The target was a bacterial 4-hydroxybenzoate decarboxylase, represented by a chain that may be only one domain of the enzyme. Its binding site spanned a face of beta strands, the neighboring loops, a short helix and a proline-rich tail. The binder was a helical miniprotein of 85 residues.

Target sequence: MSDLPTTCARCDSTGTIRVLTTSPVPGAWTMYACSTCTYSWRSTEAAYVSDPATYPAAFKVDPAAIAEMPVVPTVPPRRA

Starting binder sequence: PSFSREELLFGAHGMVIHLAIGYPDDPEVQEFIARADRAEAMSDDELIDLMRDMVRVFDFSGVKSENGLNRKRRRELIHYLQYGN

Structure prediction before any mutation:
């Protein structure tokens, strides 16, 4: 049974959360992503990034304003 | 510009998330993840040092507002980490 979070801490959307990936170290963490705002966080993260009730209001995004956000999180290239 | 502790925490969170998605097997990234797991116990200067270490290795200039800070504040933070005191 999946224990997925029900609400995205960043945009407050419900039912939008998916497992994006898991740690290659077994049991270390699961990576969640919101399909509405693309916010990602790990299962092991502190409440200020993972809990909708404590996520700082100043950093929340309005789901209605999200139309131009990337679908897939950007991967920073390693510098030479 | 000065950055609040919340901005430093969210800046570091965003950087680590993008690295964990892209390079979950990389030992250097695994060390950054372990350091970031202790972020709430870090001073502001320690958070800045962690983020500076990450920007030295990876180029975050193309990261969009997927995680952490909004686009403008993220650009200001990255510039500060590369060129500030």
């Amino acid at each position: 049974m999946s224990d997925l979070p029900t609400t995205c801490a960043r945009c407050d959307s419900t039912g939008t959360i998916r497992v994006l990936t898991t740690s290659p170290v077994p049991g270390a963490w699961t990576m969640y992503a919101c399909s509405t705002c693309t916010y990602s966080w790990r299962s092991t993260e502190a409440a200020y990034v993972s809990d909708p009730a404590t996520y700082p209001a100043a950093f929340k995004v309005d789901p209605a304003a999200i139309a131009e956000m990337p679908v897939v999180p950007t991967v920073p290239p390693r510098r030479a | 510009p000065s950055f609040s502790r919340e901005e430093l925490l969210f800046g570091a969170h965003g950087m680590v998330i993008h690295l964990a998605i892209g390079y979950p097997d990389d030992p250097e990234v695994q060390e950054f993840i372990a350091r970031a797991d202790r972020a709430e116990a870090m001073s502001d200067d320690e958070l800045i040092d962690l983020m500076r270490d990450m920007v030295r290795v990876f180029d975050f200039s193309g990261v969009k507002s997927e995680n952490g800070l909004n686009r403008k504040r993220r650009r200001e933070l990255i510039h500060y980490l590369q060129y500030g005191n």

In the starting model, the binder's first helix lay across target strand residues M31, Y39 and W41, reaching Y48 and F59 at one end and W29 at the other. The binder's residues 55 to 60 followed the target's tail from P76 to R79, while acidic side chains paired with target R42 and R78. All structures and outcomes here were predicted computationally, and none was tested in the laboratory. Each variant was built on, and compared with, the best design so far, which we will call the reference.

## Variant 1: H13M

H13M was predicted to be neutral, and the starting design remained the reference. The histidine, in the first helix, had hydrogen-bonded to target Y39 and E45 and rested against Y39, W41 and V49. Methionine kept only the nonpolar contacts with Y39 and V49, while binder I17 reached target R42. Those hydrogen bonds may have contributed little overall, since polar groups must give up water to form them.

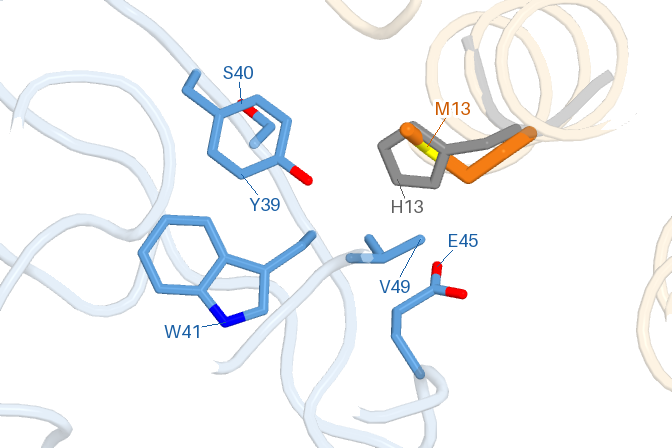
H13M is shown with the old side chain in gray, the new one in orange, and target residues including Y39, W41, E45 and V49 in blue. Only one of the repeated predictions is pictured each time, with dashes for its possible hydrogen bonds; a bond that most other predictions lack is treated as absent in the text.

## Variant 2: D37E/N67L

Predicted affinity decreased with D37E/N67L, so the pair was dropped. In the second helix, glutamate preserved the salt bridge that D37 had made with target R42. Loop residue N67 had touched target Y39 and S40 and hydrogen-bonded to the S40 backbone, whereas leucine found no lasting partner. Binder H13 also lost Y39. Losing the asparagine's amide seemed the likelier cause, although neither substitution was tried alone.

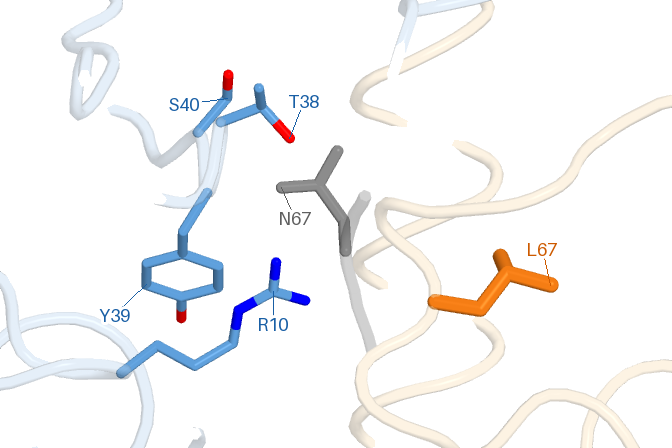
N67L is shown beside target R10, T38, Y39 and S40.

## Variant 3: E66Y

E66Y was expected neither to help nor to hurt, and it was not kept. This loop position retained its hydrogen bond to target R10, made through the binder's backbone, but lost the one to the backbone of target T74. The glutamate side chain therefore appeared dispensable.

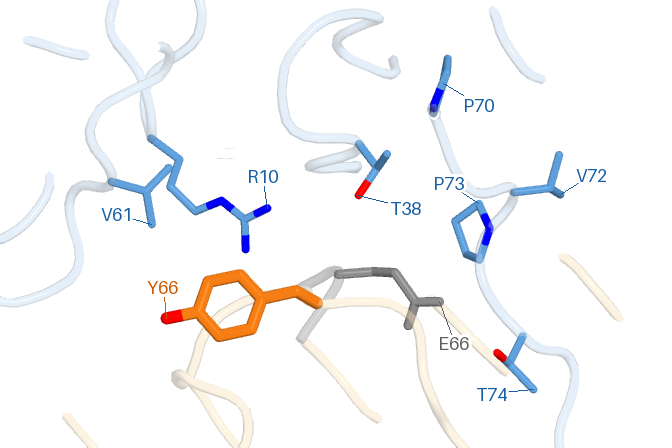
E66Y appears among target residues including R10, T38, P73 and T74.

## Variant 4: P24A

P24A was predicted to be beneficial and gave us a new reference. In the loop after the first helix, the binder's proline had touched the target's own P24. Alanine held that contact and also met target W29. Removing the proline ring may have let the loop settle closer to the tryptophan, which would explain how a smaller residue reached more of the target.

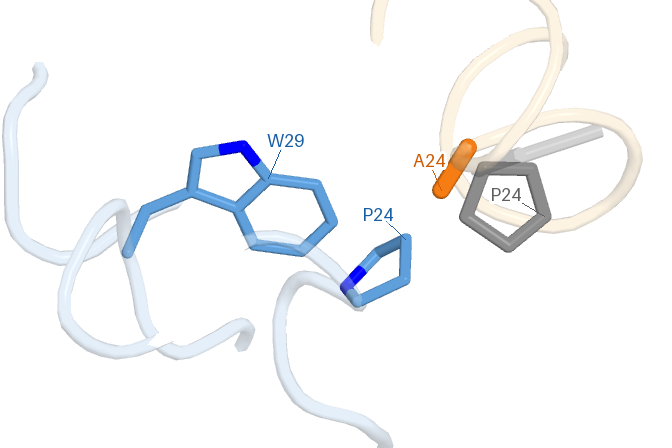
The binder's P24A is shown with target P24 and W29.

## Variant 5: D37T/V55W

With D37T/V55W, predicted affinity was lower, and the reference stood. Threonine replaced the salt bridge to target R42 with a hydrogen bond. In the third helix, tryptophan kept position 55's backbone hydrogen bond to target R79 and also lay against that arginine. The lost charge pairing may have outweighed this added contact, or the bulky ring may have carried a cost of its own.

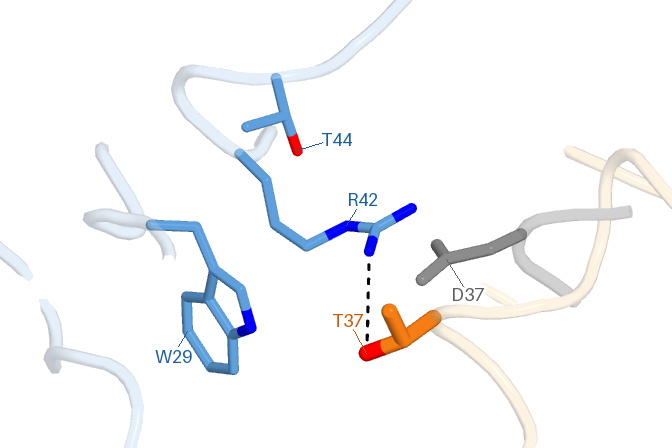
D37T is shown near target W29, R42 and T44.

## Variant 6: F10I/N70P

F10I/N70P was expected to help, and both substitutions were carried forward. On the first helix, F10 had sat among target Y48, V49, Y55, P56 and F59, and isoleucine kept all but V49. Loop residue N70 had made no consistent contact, but proline lay against target F59. Elsewhere, binder E66 engaged target P73 and T74, while binder E6 and A20 lost target F59 and W29, respectively. The pair plausibly fitted this aromatic patch better, though neither substitution could be credited separately.

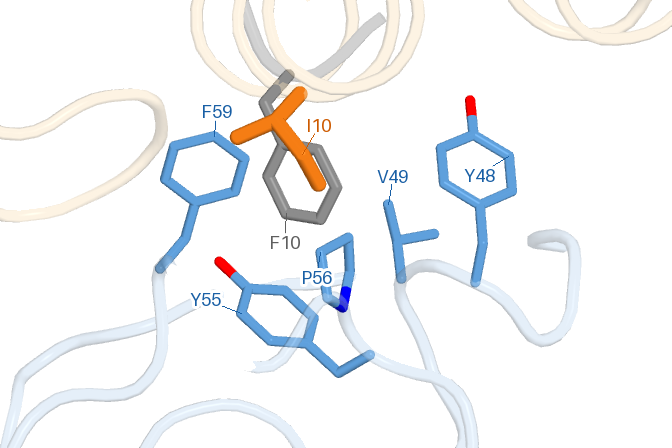
F10I is shown amid target Y48, V49, Y55, P56 and F59.

## Variant 7: E28N/F58N

E28N/F58N was predicted to be harmless but offered no gain, so it was set aside. Position 28, in the second helix, lost its salt bridge to target R78. At loop position 58, asparagine exchanged phenylalanine's nonpolar contact with target P76 for a hydrogen bond to that residue's backbone, touched P77, and stayed engaged with R78 and R79. Binder Y23 also reached R78, so gains along the tail may have balanced the losses.

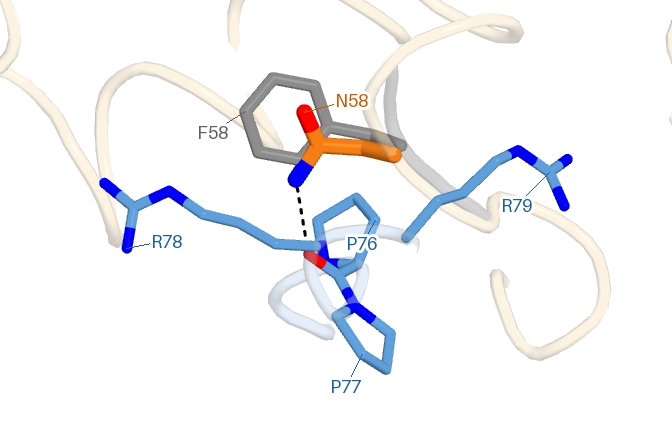
F58N is shown alongside target P76, P77, R78 and R79.

## Variant 8: E6W/A24F

E6W/A24F was predicted to be deleterious and was discarded. Near the start of the first helix, tryptophan added target Y48 and F59 to glutamate's contact with P56. Phenylalanine added target V25 to alanine's contacts with P24 and W29. Meanwhile, binder S65 and E66 lost contacts with target R10, T38 and P70. One or both large rings may have shifted the binder, gaining surface locally at the expense of the fit elsewhere.

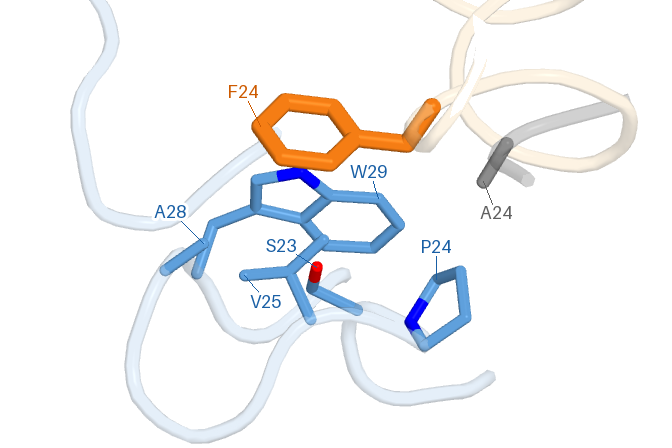
A24F is shown with target S23, P24, V25, A28 and W29.

## Variant 9: G62S

Predicted affinity was essentially unchanged by G62S, which was not adopted. The loop glycine had only grazed target T74, and serine merely brushed T74, P76 and P77. Nearby, binder K64 gained a backbone hydrogen bond to target T74, while binder S65 lost its own to target R10. This looked like an even exchange at the edge of the interface.

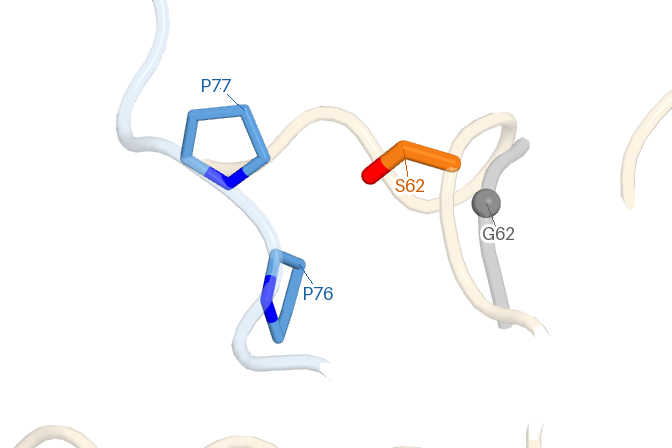
G62S appears near target P76 and P77.

## Variant 10: H18E/E66S

H18E/E66S was predicted to be neutral, leaving the reference in place. In the first helix, glutamate kept histidine's contact with target P76 but lost its hydrogen bond to the T74 backbone. Serine retained position 66's backbone bond to target R10, while giving up contacts with T38, P70 and P73 and hydrogen bonding to T74. Apparently these polar links to T74 brought little net benefit.

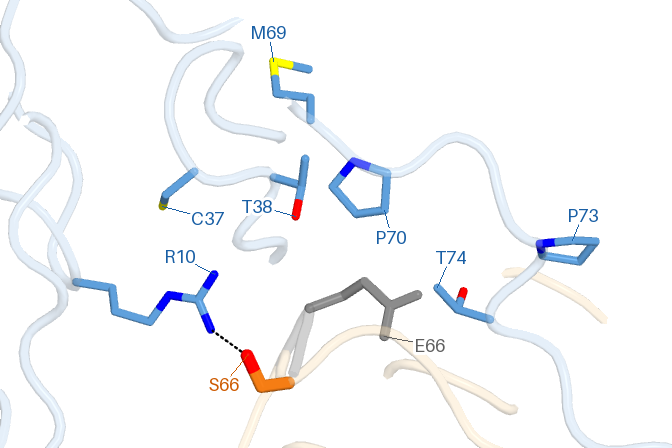
E66S is shown among target residues including R10, T38, P70, P73 and T74.

## Variant 11: E6H/A24I

E6H/A24I was expected to hurt and was not retained. Histidine still touched target P56, and isoleucine still touched target P24 and W29. Around them, however, binder I10 lost target Y55 and binder D25 lost target P24. Together with variant 8, this suggested limited room at position 24, but both variants also removed the binder's E6, whose loss could equally have mattered.

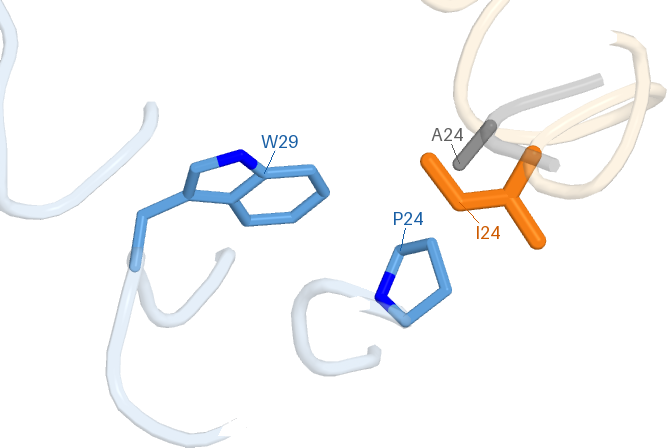
A24I is shown beside target P24 and W29.

## Variant 12: I17W/G68A

Predicted affinity decreased sharply with I17W/G68A, and the pair was rejected. I17 had projected from the first helix onto target M31, S40 and W41. Tryptophan gained target P73 and a hydrogen bond to S40 but lost W41, and neighboring binder I21 lost target L20 and P73. Loop position 68 made only marginal contacts before and after. An oversized ring may have lifted the helix from the strands, though replacing glycine could also have strained the loop.

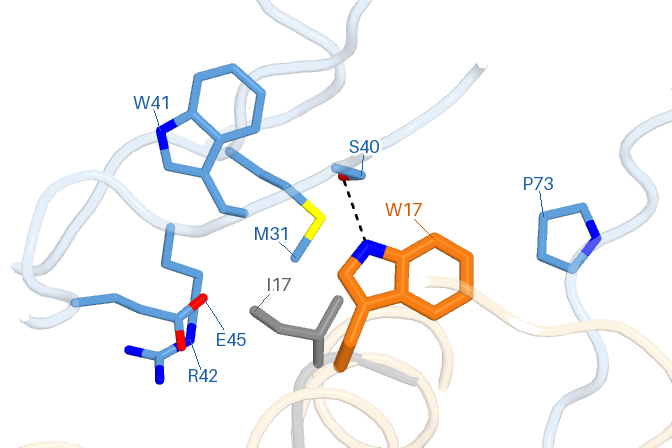
I17W is shown with target M31, S40, W41, R42, E45 and P73.

## Variant 13: D59A/V63L

D59A/V63L left predicted affinity about the same, and the reference did not change. Alanine preserved the loop aspartate's contacts with target P77 and R79, including a backbone-to-backbone hydrogen bond with P77 that needed no acidic side chain. Further along the loop, leucine lost valine's contact with target T74. Binder H18 and F58 also lost links to the tail, and the contacts did not explain why this cost so little.

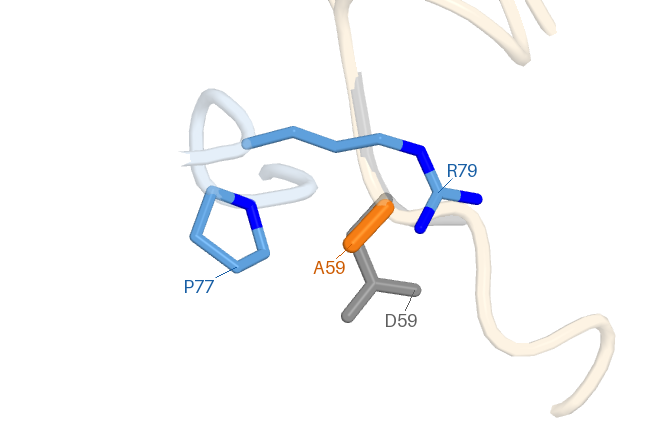
D59A is shown next to target P77 and R79.

## Variant 14: H18L/E66A

Predicted affinity increased with H18L/E66A, which became the reference. Leucine stayed against target P76 without histidine's hydrogen bond to T74, and alanine gave up all of E66's stable contacts. Elsewhere, binder V63 reached target P76 and binder Q82 hydrogen-bonded to target R79. Since H18E/E66S had been predicted neutral, one reading was that a nonpolar residue at position 18 better suited the proline ring. Position 66 also differed between those variants, however, so the credit remained uncertain.

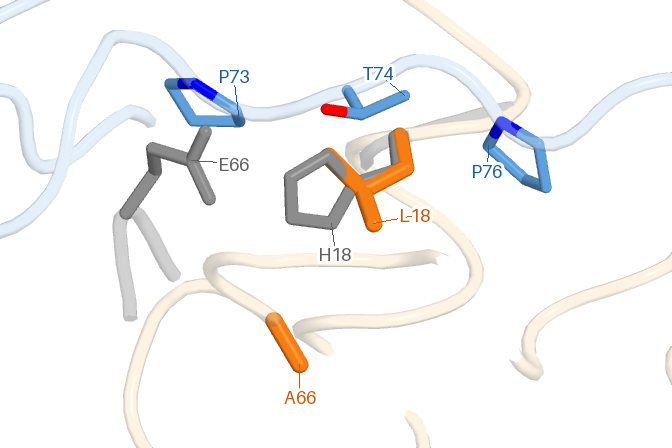
H18L and E66A are shown with target P73, T74 and P76, with the old binder superimposed on the new pose.

## Variant 15: I17L/L18F

I17L/L18F was predicted to be harmful and was left behind. Leucine met the same target residues as isoleucine, M31, S40 and W41, and phenylalanine still met target P76. Binder I21 lost target L20, while binder H13 gained links to target Y39 and W41. These contacts offered no clear explanation, though altered branching at position 17 or extra bulk at 18 might have impaired the fit.

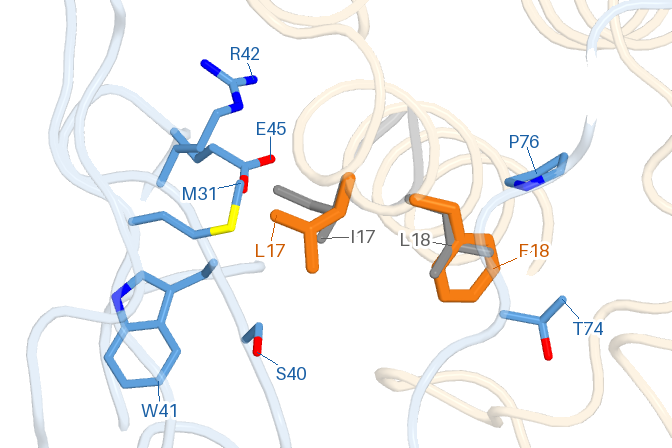
I17L and L18F appear with target residues including M31, S40, W41 and P76.

## Variant 16: L9V

For L9V, predicted affinity was lower, so leucine stayed. Valine still touched target Y48 from the first helix, but adjacent binder I10 no longer did. A shorter side chain may have supported this patch less well, and valine's lower preference for helices could have added to the cost.

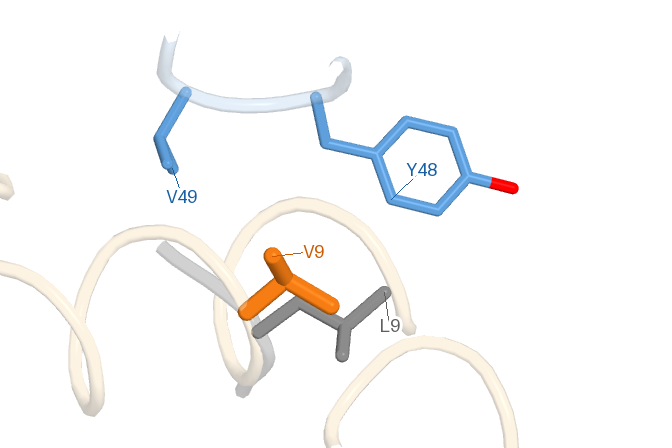
L9V is shown beside target Y48 and V49.

## What the predictions favored

The best design overall was variant 14, carrying F10I/H18L/P24A/E66A/N70P. Its predicted affinity was far higher than that of the start, and its interface was modelled with confidence.

Final binder sequence: PSFSREELLIGAHGMVILLAIGYADDPEVQEFIARADRAEAMSDDELIDLMRDMVRVFDFSGVKSANGLPRKRRRELIHYLQYGN

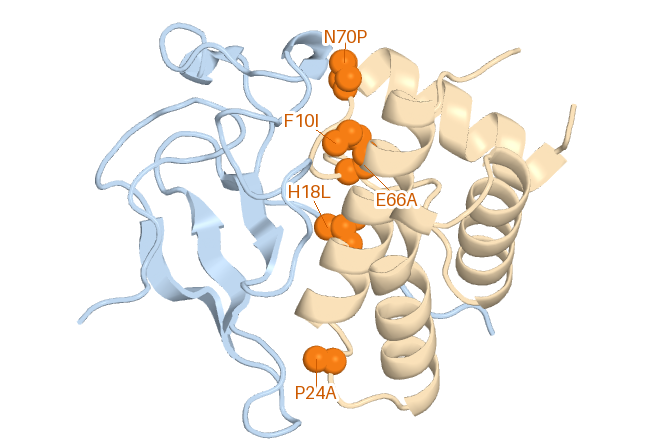
The whole final complex is shown with the target in pale blue, the binder in pale orange, and side chains that differ from the start as orange spheres.

The predictions favored a first helix bearing medium-sized aliphatic side chains: L9 against target Y48, I10 in the patch around target Y55 and F59, I17 over target M31 and W41, and L18 on target P76. In the binder's loops, they favored alanine at 24 beside target W29 and, together with I10, proline at 70 beside target F59. Of the retained substitutions, only P24A was tested alone.

Among polar contacts, paired substitutions suggested keeping the binder's acidic D37 opposite target R42 and its N67 amide at the backbone of target S40. Binder residues 55 to 59 held the target's tail largely through backbone hydrogen bonds, and positions 58 and 59 tolerated different side chains. The salt bridge from binder E28 and the hydrogen bonds from binder H13, H18 and E66 appeared replaceable.

The changes to avoid were shortening L9 to valine and, with the caution owed to paired substitutions, reshaping I17 or placing bulky residues at binder positions 6, 18, 24 and 55. For predicted affinity against this target, side chains that fitted the available space seemed to matter more than added bulk or extra contacts.